Engineer: This site on a 4Fe-4S ferredoxin iron-sulfur binding domain protein mixes oily side chains, exposed backbone and charges of both signs. How does a nanobody cover the first while pairing the rest?

The target is: MDKVLLVTPERCIGCGSCELACSFNKSGQFKPSVSRVGVHRFEKGQNVPMMCFQCDEAPCAKACKPQALHKGTSGLVEFDKDKCIGCRMCVMACPFGNVSYDRSAKELVKCDQCGGDPQCVQFCPTKAIEYLPAESAVLNKKRRFAKRISDALEEVKD

The starting nanobody, numbered sequentially rather than by an antibody scheme, is: QVQLVETGGGLVQAGGSLRLSCAASGNIFGIYNMGWFRQAPGKQRELVAAITIIGYLEYADSVKGRFTISRDNTKGSVYLQMNSLKPEDTAVYYCAALGLLSPHTFEFYWGRGTQVTVSS

Computed backbone of the complex, before any changes:
Amino acid sequence: MDKVLLVTPERCIGCGSCELACSFNKSGQFKPSVSRVGVHRFEKGQNVPMMCFQCDEAPCAKACKPQALHKGTSGLVEFDKDKCIGCRMCVMACPFGNVSYDRSAKELVKCDQCGGDPQCVQFCPTKAIEYLPAESAVLNKKRRFAKRISDALEEVKD
Amino acid sequence: QVQLVETGGGLVQAGGSLRLSCAASGNIFGIYNMGWFRQAPGKQRELVAAITIIGYLEYADSVKGRFTISRDNTKGSVYLQMNSLKPEDTAVYYCAALGLLSPHTFEFYWGRGTQVTVSS
Repeated sequence: MDKVLLVTPERCIGCGSCELACSFNKSGQFKPSVSRVGVHRFEKGQNVPMMCFQCDEAPCAKACKPQALHKGTSGLVEFDKDKCIGCRMCVMACPFGNVSYDRSAKELVKCDQCGGDPQCVQFCPTKAIEYLPAESAVLNKKRRFAKRISDALEEVKD
Repeated sequence: QVQLVETGGGLVQAGGSLRLSCAASGNIFGIYNMGWFRQAPGKQRELVAAITIIGYLEYADSVKGRFTISRDNTKGSVYLQMNSLKPEDTAVYYCAALGLLSPHTFEFYWGRGTQVTVSS
């Protein structure tokens, strides 16, 4: 995995351009429900763009019995639509809510980094989403971001 | 560790309604996603409804519009309101939760199941 998506929530203005760009690139429709990136508003008013973190120990892949979701040679969590049985266990398995299912297309909605050309990055006017080399400083920021999201999601449960 | 206990199953006539409840105990603050699965005789267990920690709702095609999932995060509870029930909804219904087992490790927790029978 040569590059990773990094989110800097402090830069996000909540415009949703990333959701529109993602949904159009993936499905040909400007439809937020099929976007692989979602802008979430937490109780403190912060806008946070969220997409699949491409986890090292991917719970979604571990839960996928037909192996439609698996770790690829690129280090990404890859999806093989031909193996998918539609059971949606992966939706339950993602602790961050970064996996959903498109009923009309009968396929998973999960970020795949657009094969190395993420459209959400190109259409983010504030660079709240960046696609950067996976150097240790970038990976540390990404881990801190994931920790912040996990903590924020636990507070929403209150 | 999380334990899940379902209540509210039973026998109901077609067209009727039933409300399933699931109570969690143990590390309820480590619970993320919750949902309901069902298994009819001779069939595989299938997702009925899920509610993720961010509030995303997922429903099986066969129940969308008739069933409503909801949760109370402070109690670690999840509910399934089942309206316009059909005989094909007859199954054992299982509560499920994704819960934190240790730092960076998640596990699925399952209830024992509750029988729902819909007569014609």

Analyst: All structures and binding changes here are computed, with no measurement to confirm them.

Engineer: Is F29P+G30A a predicted downgrade from the start?

Analyst: No, essentially a lateral move. In CDR1, Phe29 loses its backbone hydrogen bond to target Lys157, and Gly30 its faint touch there, suggesting these contacts matter little. The start remains the running best.

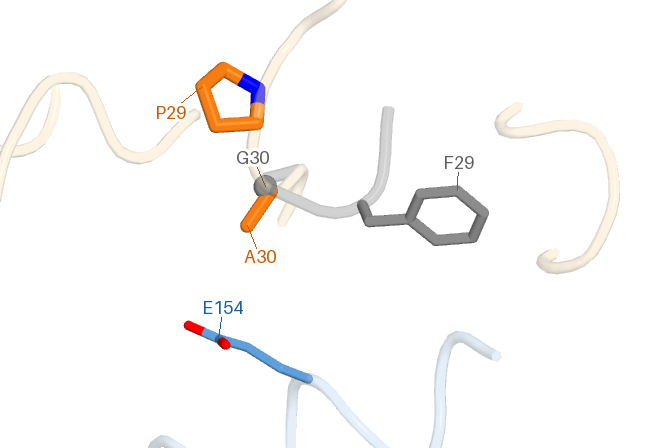
F29P+G30A near target Glu154, with the old binder overlaid on the new pose, old side chains gray, new ones orange and target residues blue. The close-ups each come from a single predicted structure, whose polar contacts are dashed; the text goes by what most predictions agree on, which may be fewer bonds.

Engineer: True or false: G35D+Y56F weakens predicted binding.

Analyst: True, greatly, and no reliable pose emerges. CDR1's Gly35 grazes target Met92, while CDR2's Tyr56 lies against target Val91 and Ser100 and hydrogen-bonds to Tyr101's backbone. Crowding in a carboxylate or removing the hydroxyl could be responsible.

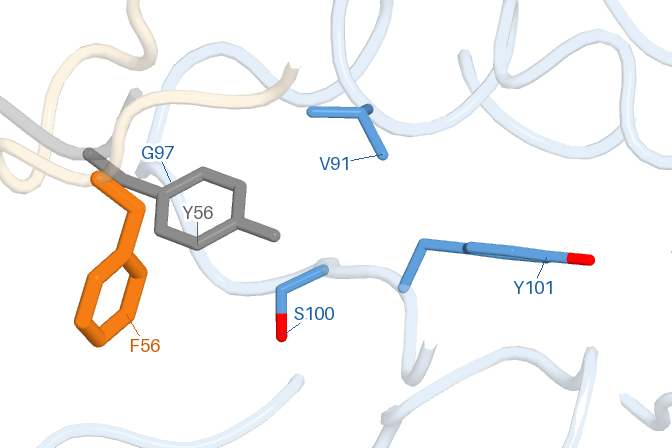
Y56F overlaid on the earlier pose, beside target Val91, Ser100 and Tyr101.

Engineer: Does I54M+L98A weaken or strengthen modelled binding?

Analyst: It weakens it. In CDR2, Ile54 meets only target Gly97, whereas methionine reaches His40, Phe42, Met50, Phe96 and Leu153. But CDR3's Leu98 rests on target Ala93 and Pro95, and alanine gives up most of that packing, perhaps outweighing any gain.

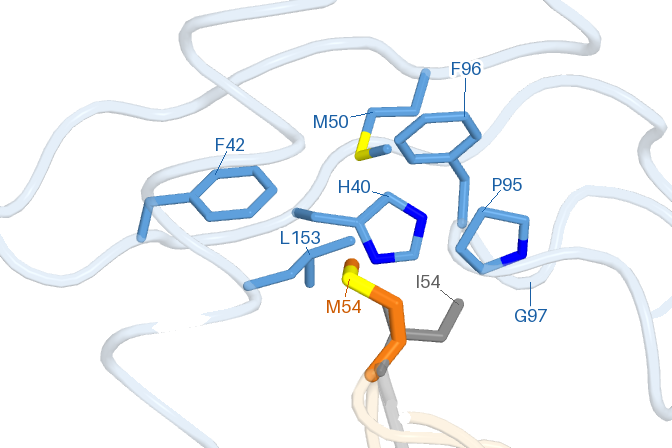
I54M with target His40, Phe42, Met50, Phe96 and Leu153.

Engineer: Should N33S count as a predicted downgrade?

Analyst: Yes, a large one, leaving no dependable pose. CDR1's Asn33 sits against target Met92 and hydrogen-bonds to the backbone of Met92 and Cys94. Serine is probably too short to replace that bridging amide.

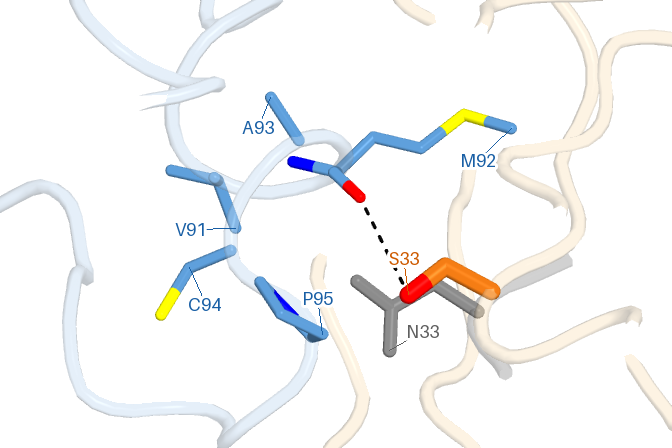
N33S beside target Met92 and Cys94.

Engineer: True or false: I54F makes a weaker binder in the model.

Analyst: False, a stronger one, which becomes the running best. Phenylalanine trades the contact with target Gly97 for His40, Phe42, Met50 and Leu153. A broad ring plausibly covers this largely hydrophobic patch better.

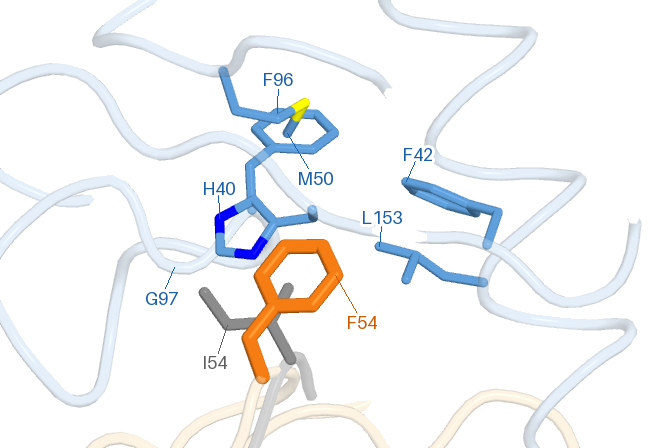
I54F with target His40, Phe42, Met50 and Leu153.

Engineer: Which way does Y32R+F108E move predicted binding?

Analyst: Sharply down, with no trustworthy pose. CDR1's Tyr32 lies across target Pro95, Leu153 and Glu154, and CDR3's Phe108 covers target Met89, Met92 and Ala93. Both mutations put charge against nonpolar surface, so either could be at fault.

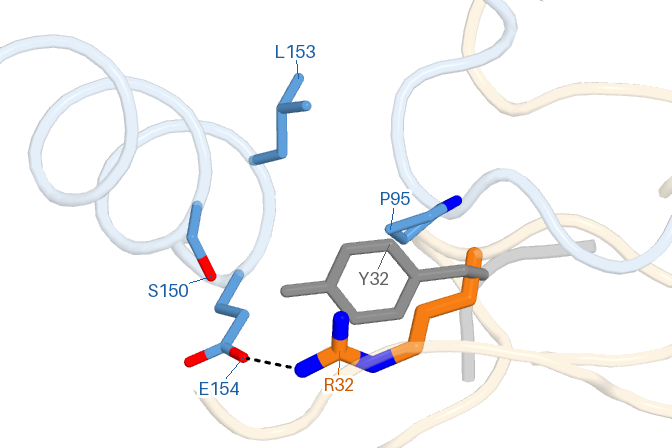
Y32R near target Pro95, Ser150, Leu153 and Glu154.

Engineer: Is F29Y+F54I expected to fall below the running best?

Analyst: No, it comes out about level and is not adopted. Binder residue 29 stays marginal, while Ile54 retreats to target His40 and Gly97. Binder Tyr32 regains a hydrogen bond to target Glu154, which may compensate, but the tie leaves some doubt about the size of phenylalanine's advantage.

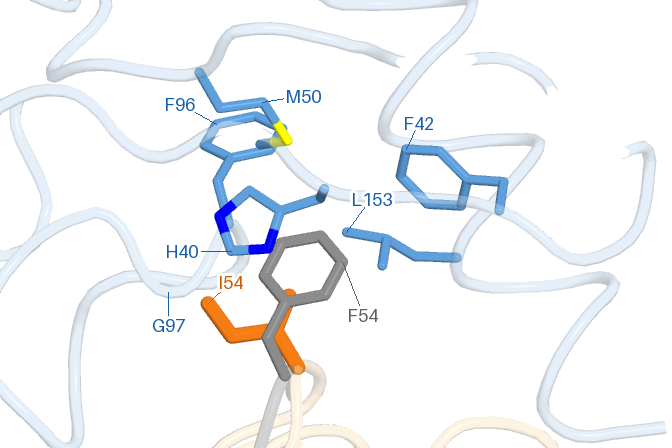
F54I with target His40, Phe42 and Gly97.

Engineer: True or false: L100R+F106Y lowers predicted affinity.

Analyst: False, it rises, and both CDR3 mutations carry forward. Leu100 merely leans on target Glu154, whereas arginine forms salt bridges with Asp151 and Glu154. Tyr106 keeps phenylalanine's contact with target Pro95 and adds a hydrogen bond to Ser150. Both suit this polar helix face, though their shares cannot be separated.

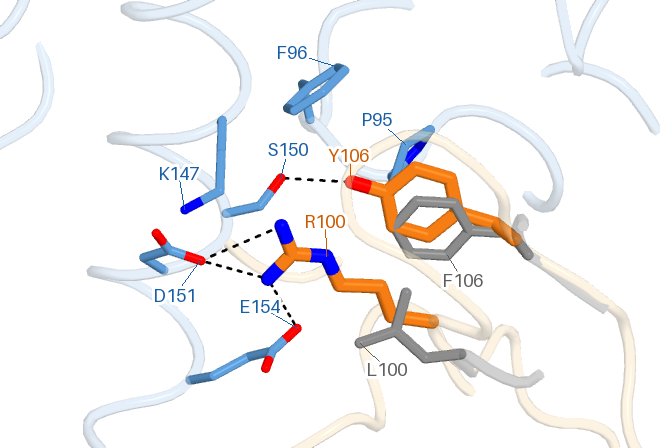
L100R+F106Y with target Pro95, Ser150, Asp151 and Glu154.

Engineer: Does Y56P+E58I help or hurt in the prediction?

Analyst: It hurts badly, and the pose becomes uncertain. In CDR2, proline removes Tyr56's ring and hydroxyl, and isoleucine cannot make Glu58's salt bridges to target Arg88 and Arg103. Either loss, or a distorted backbone, might explain it.

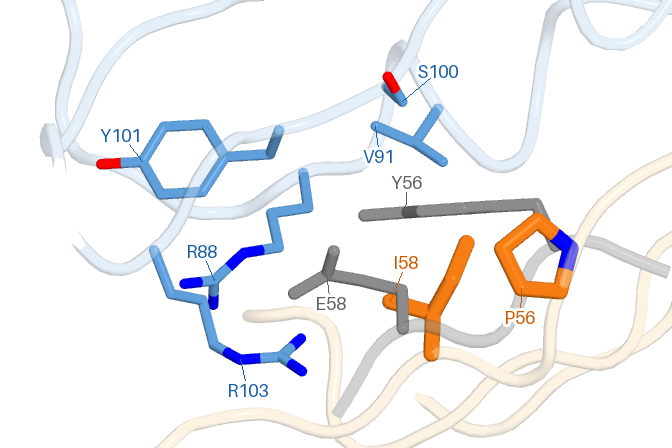
Y56P+E58I near target Arg88, Val91, Tyr101 and Arg103.

Engineer: Is F54V+R100L a computed step down?

Analyst: Yes. Binder Val54 reaches only target His40 and Gly97, and binder Leu100 gives up the salt bridges to target Asp151 and Glu154. Both losses may contribute.

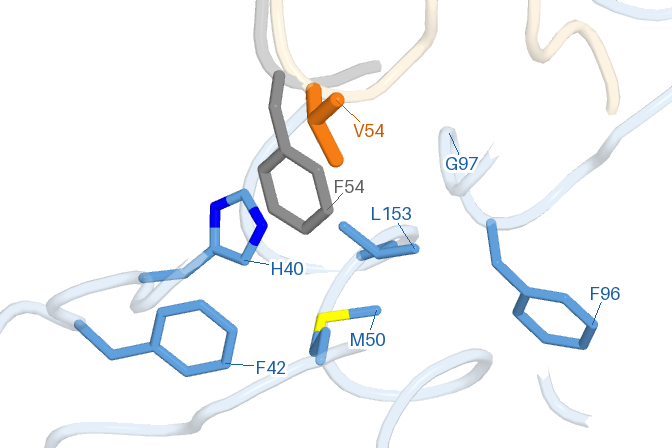
F54V with target His40, Phe42 and Gly97.

Engineer: True or false: F29S+F54Y is predicted to bind less well.

Analyst: True, by a wide margin. Binder Ser29 gains a backbone hydrogen bond to target Lys157. Tyr54 hydrogen-bonds to target Phe96's backbone but leaves Phe42 and Met50, and binder Tyr56 loses its bond to target Tyr101. The added hydroxyl may displace the ring, though it is not tested alone.

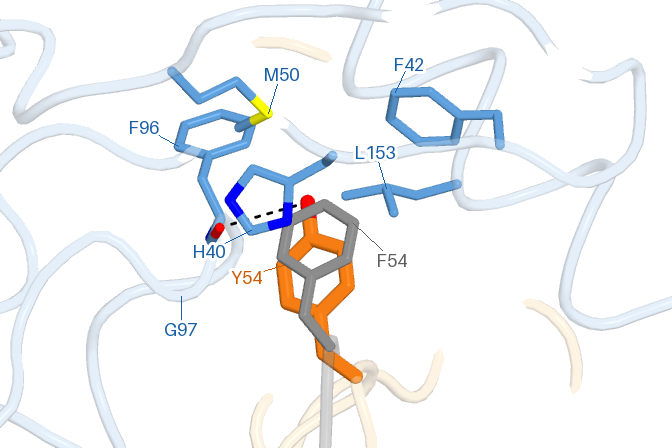
F54Y with target His40, Phe42, Met50 and Phe96.

Engineer: Does Y32I+E58P strengthen or weaken expected binding?

Analyst: Neither, so the running best stays. Binder Ile32 keeps only target Pro95, and Pro58 forfeits both salt bridges. New framework contacts from Gln44, Arg45 and Leu47 to target Ile85, Met89 and Cys87 may compensate. Evidently neither original side chain is indispensable in the model.

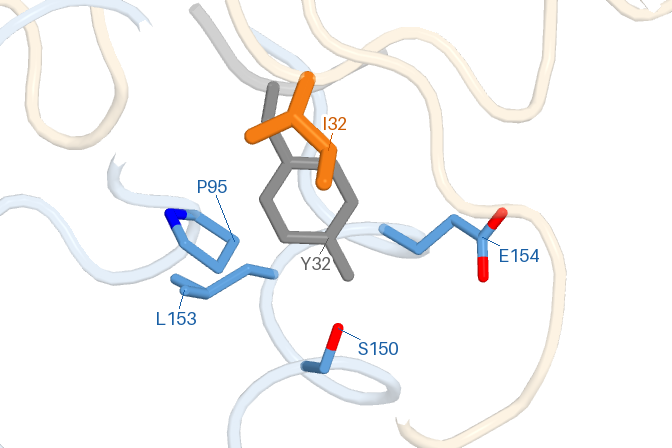
Y32I with target Pro95, Ser150, Leu153 and Glu154.

Engineer: Would Y59A+Y106R be a predicted downgrade?

Analyst: Yes, a severe one. CDR2's residue 59 keeps its backbone bond to target Arg103, and binder Arg106 still meets target Pro95 and Ser150. Binder Tyr32 and Arg100 lose packing against Ser150, but the contacts hardly explain so large a drop.

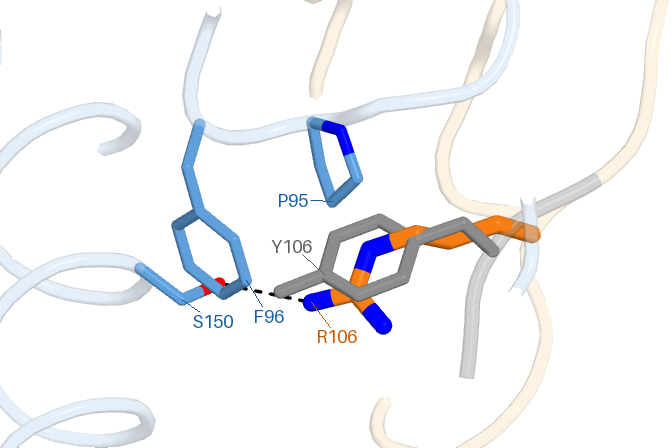
Y106R beside target Pro95, Phe96 and Ser150.

Engineer: True or false: F29S+S102R reduces modelled affinity.

Analyst: False, it improves, giving a new running best. Ser29 only brushes target Glu154 and Lys157, and CDR3's residue 102 has no lasting contact before or after. Binder Ile53 gains target Phe96 and binder His104 gains target Lys147, while other packing is lost. Any benefit seems indirect.

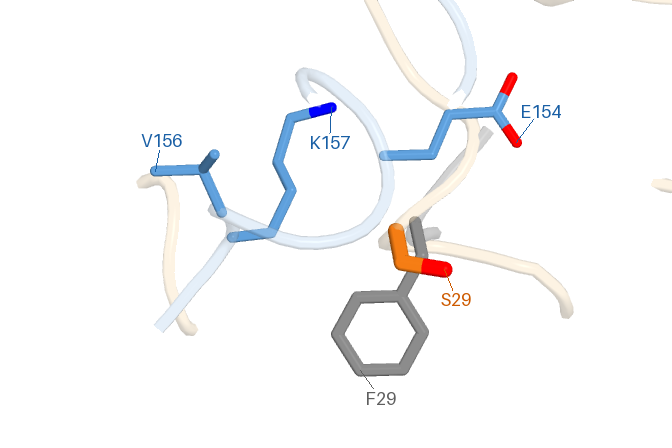
F29S near target Glu154, Val156 and Lys157.

Engineer: Is F54S predicted to tighten or loosen binding?

Analyst: To loosen it. Serine abandons the ring's contacts with target His40, Phe42, Met50 and Leu153, presumably being too small and polar to cover them.

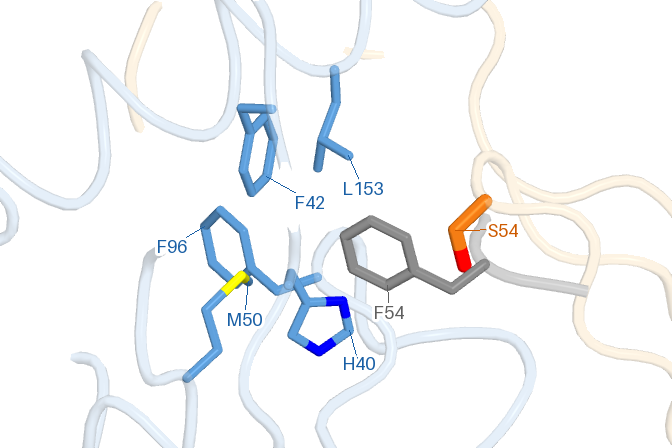
F54S with target His40, Phe42, Met50 and Leu153.

Engineer: Does the prediction make I53A a downgrade?

Analyst: Yes, a major one. CDR2's Ile53 contacts target Phe96 and Leu153, and alanine retains only Leu153. The binder also loses contacts with target Tyr101 and Lys147, so isoleucine may brace the wider interface.

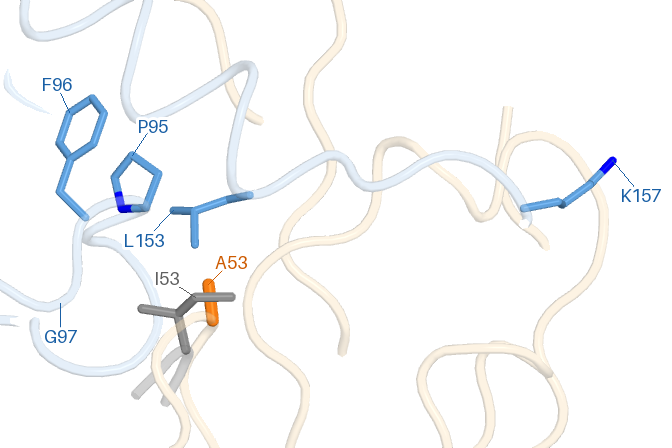
I53A beside target Phe96, Leu153 and Lys157.

Engineer: True or false: R100H weakens computed binding.

Analyst: True. Histidine touches target Glu154 but loses the salt bridges to it and Asp151, and binder Tyr32 loses its hold on target Ser150. Arginine's reach and dependable positive charge probably both matter.

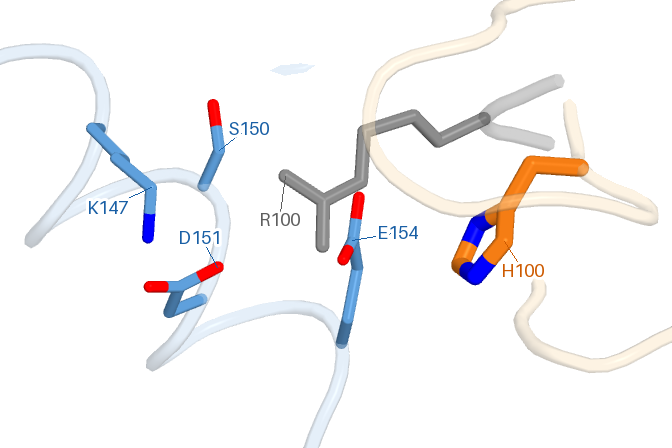
R100H with target Ser150, Asp151 and Glu154.

Engineer: Does E58F raise or lower predicted affinity?

Analyst: It lowers it steeply, with no convincing pose. Phenylalanine cannot pair with target Arg88 and Arg103 as glutamate does. Since the proline-containing candidate holds level without those salt bridges, the ring's bulk may be part of the problem.

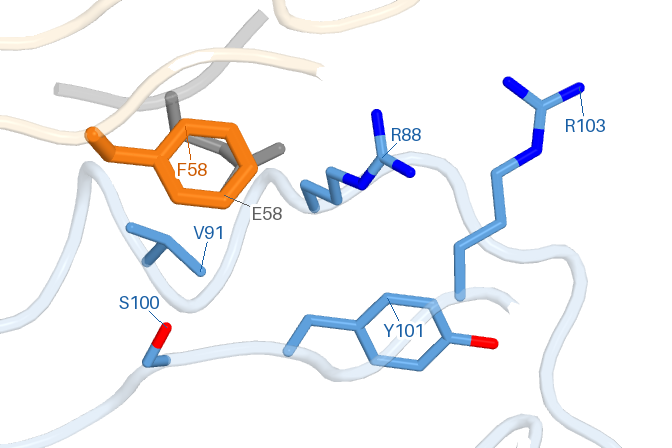
E58F near target Arg88, Val91 and Arg103.

Engineer: Which design is best overall, and what does this target want?

Analyst: The best carries F29S+I54F+L100R+S102R+F106Y and is predicted to bind far better than the start, with a confidently modelled interface.

Its sequence is: QVQLVETGGGLVQAGGSLRLSCAASGNISGIYNMGWFRQAPGKQRELVAAITIFGYLEYADSVKGRFTISRDNTKGSVYLQMNSLKPEDTAVYYCAALGRLRPHTYEFYWGRGTQVTVSS

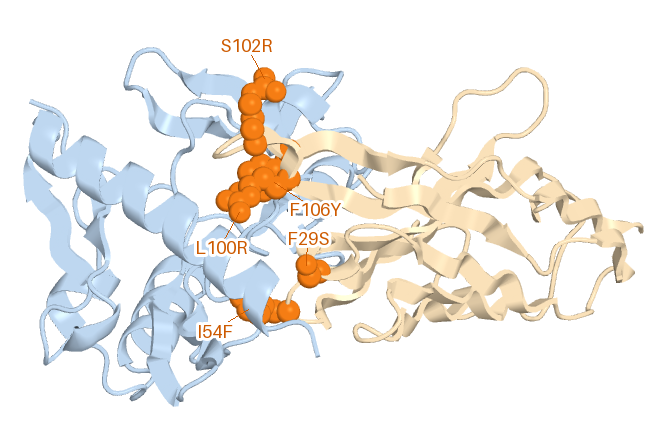
The final complex, with the target pale blue, the binder pale orange and side chains differing from the start as orange spheres.

Analyst: The predictions favor hydrophobic bulk in CDR2: Ile53 against target Phe96 and Leu153, and Phe54 on the patch around target Phe42 and Met50. They favor the amide of binder Asn33 against the target's backbone, and the long cation of binder Arg100 beside target Asp151 and Glu154.

With less certainty, since these change only in pairs, they favor binder Tyr56, Leu98, Tyr106 and Phe108 along the target's stretch from Met89 to Tyr101. Binder Glu58 suits target Arg88 and Arg103, though one candidate manages without it, and binder position 29 appears permissive.

They disfavor shrinking binder residues 33 or 53, serine at 54, histidine at 100 and phenylalanine at 58. Tyrosine at 54 and new charges against the target's hydrophobic surface also look risky.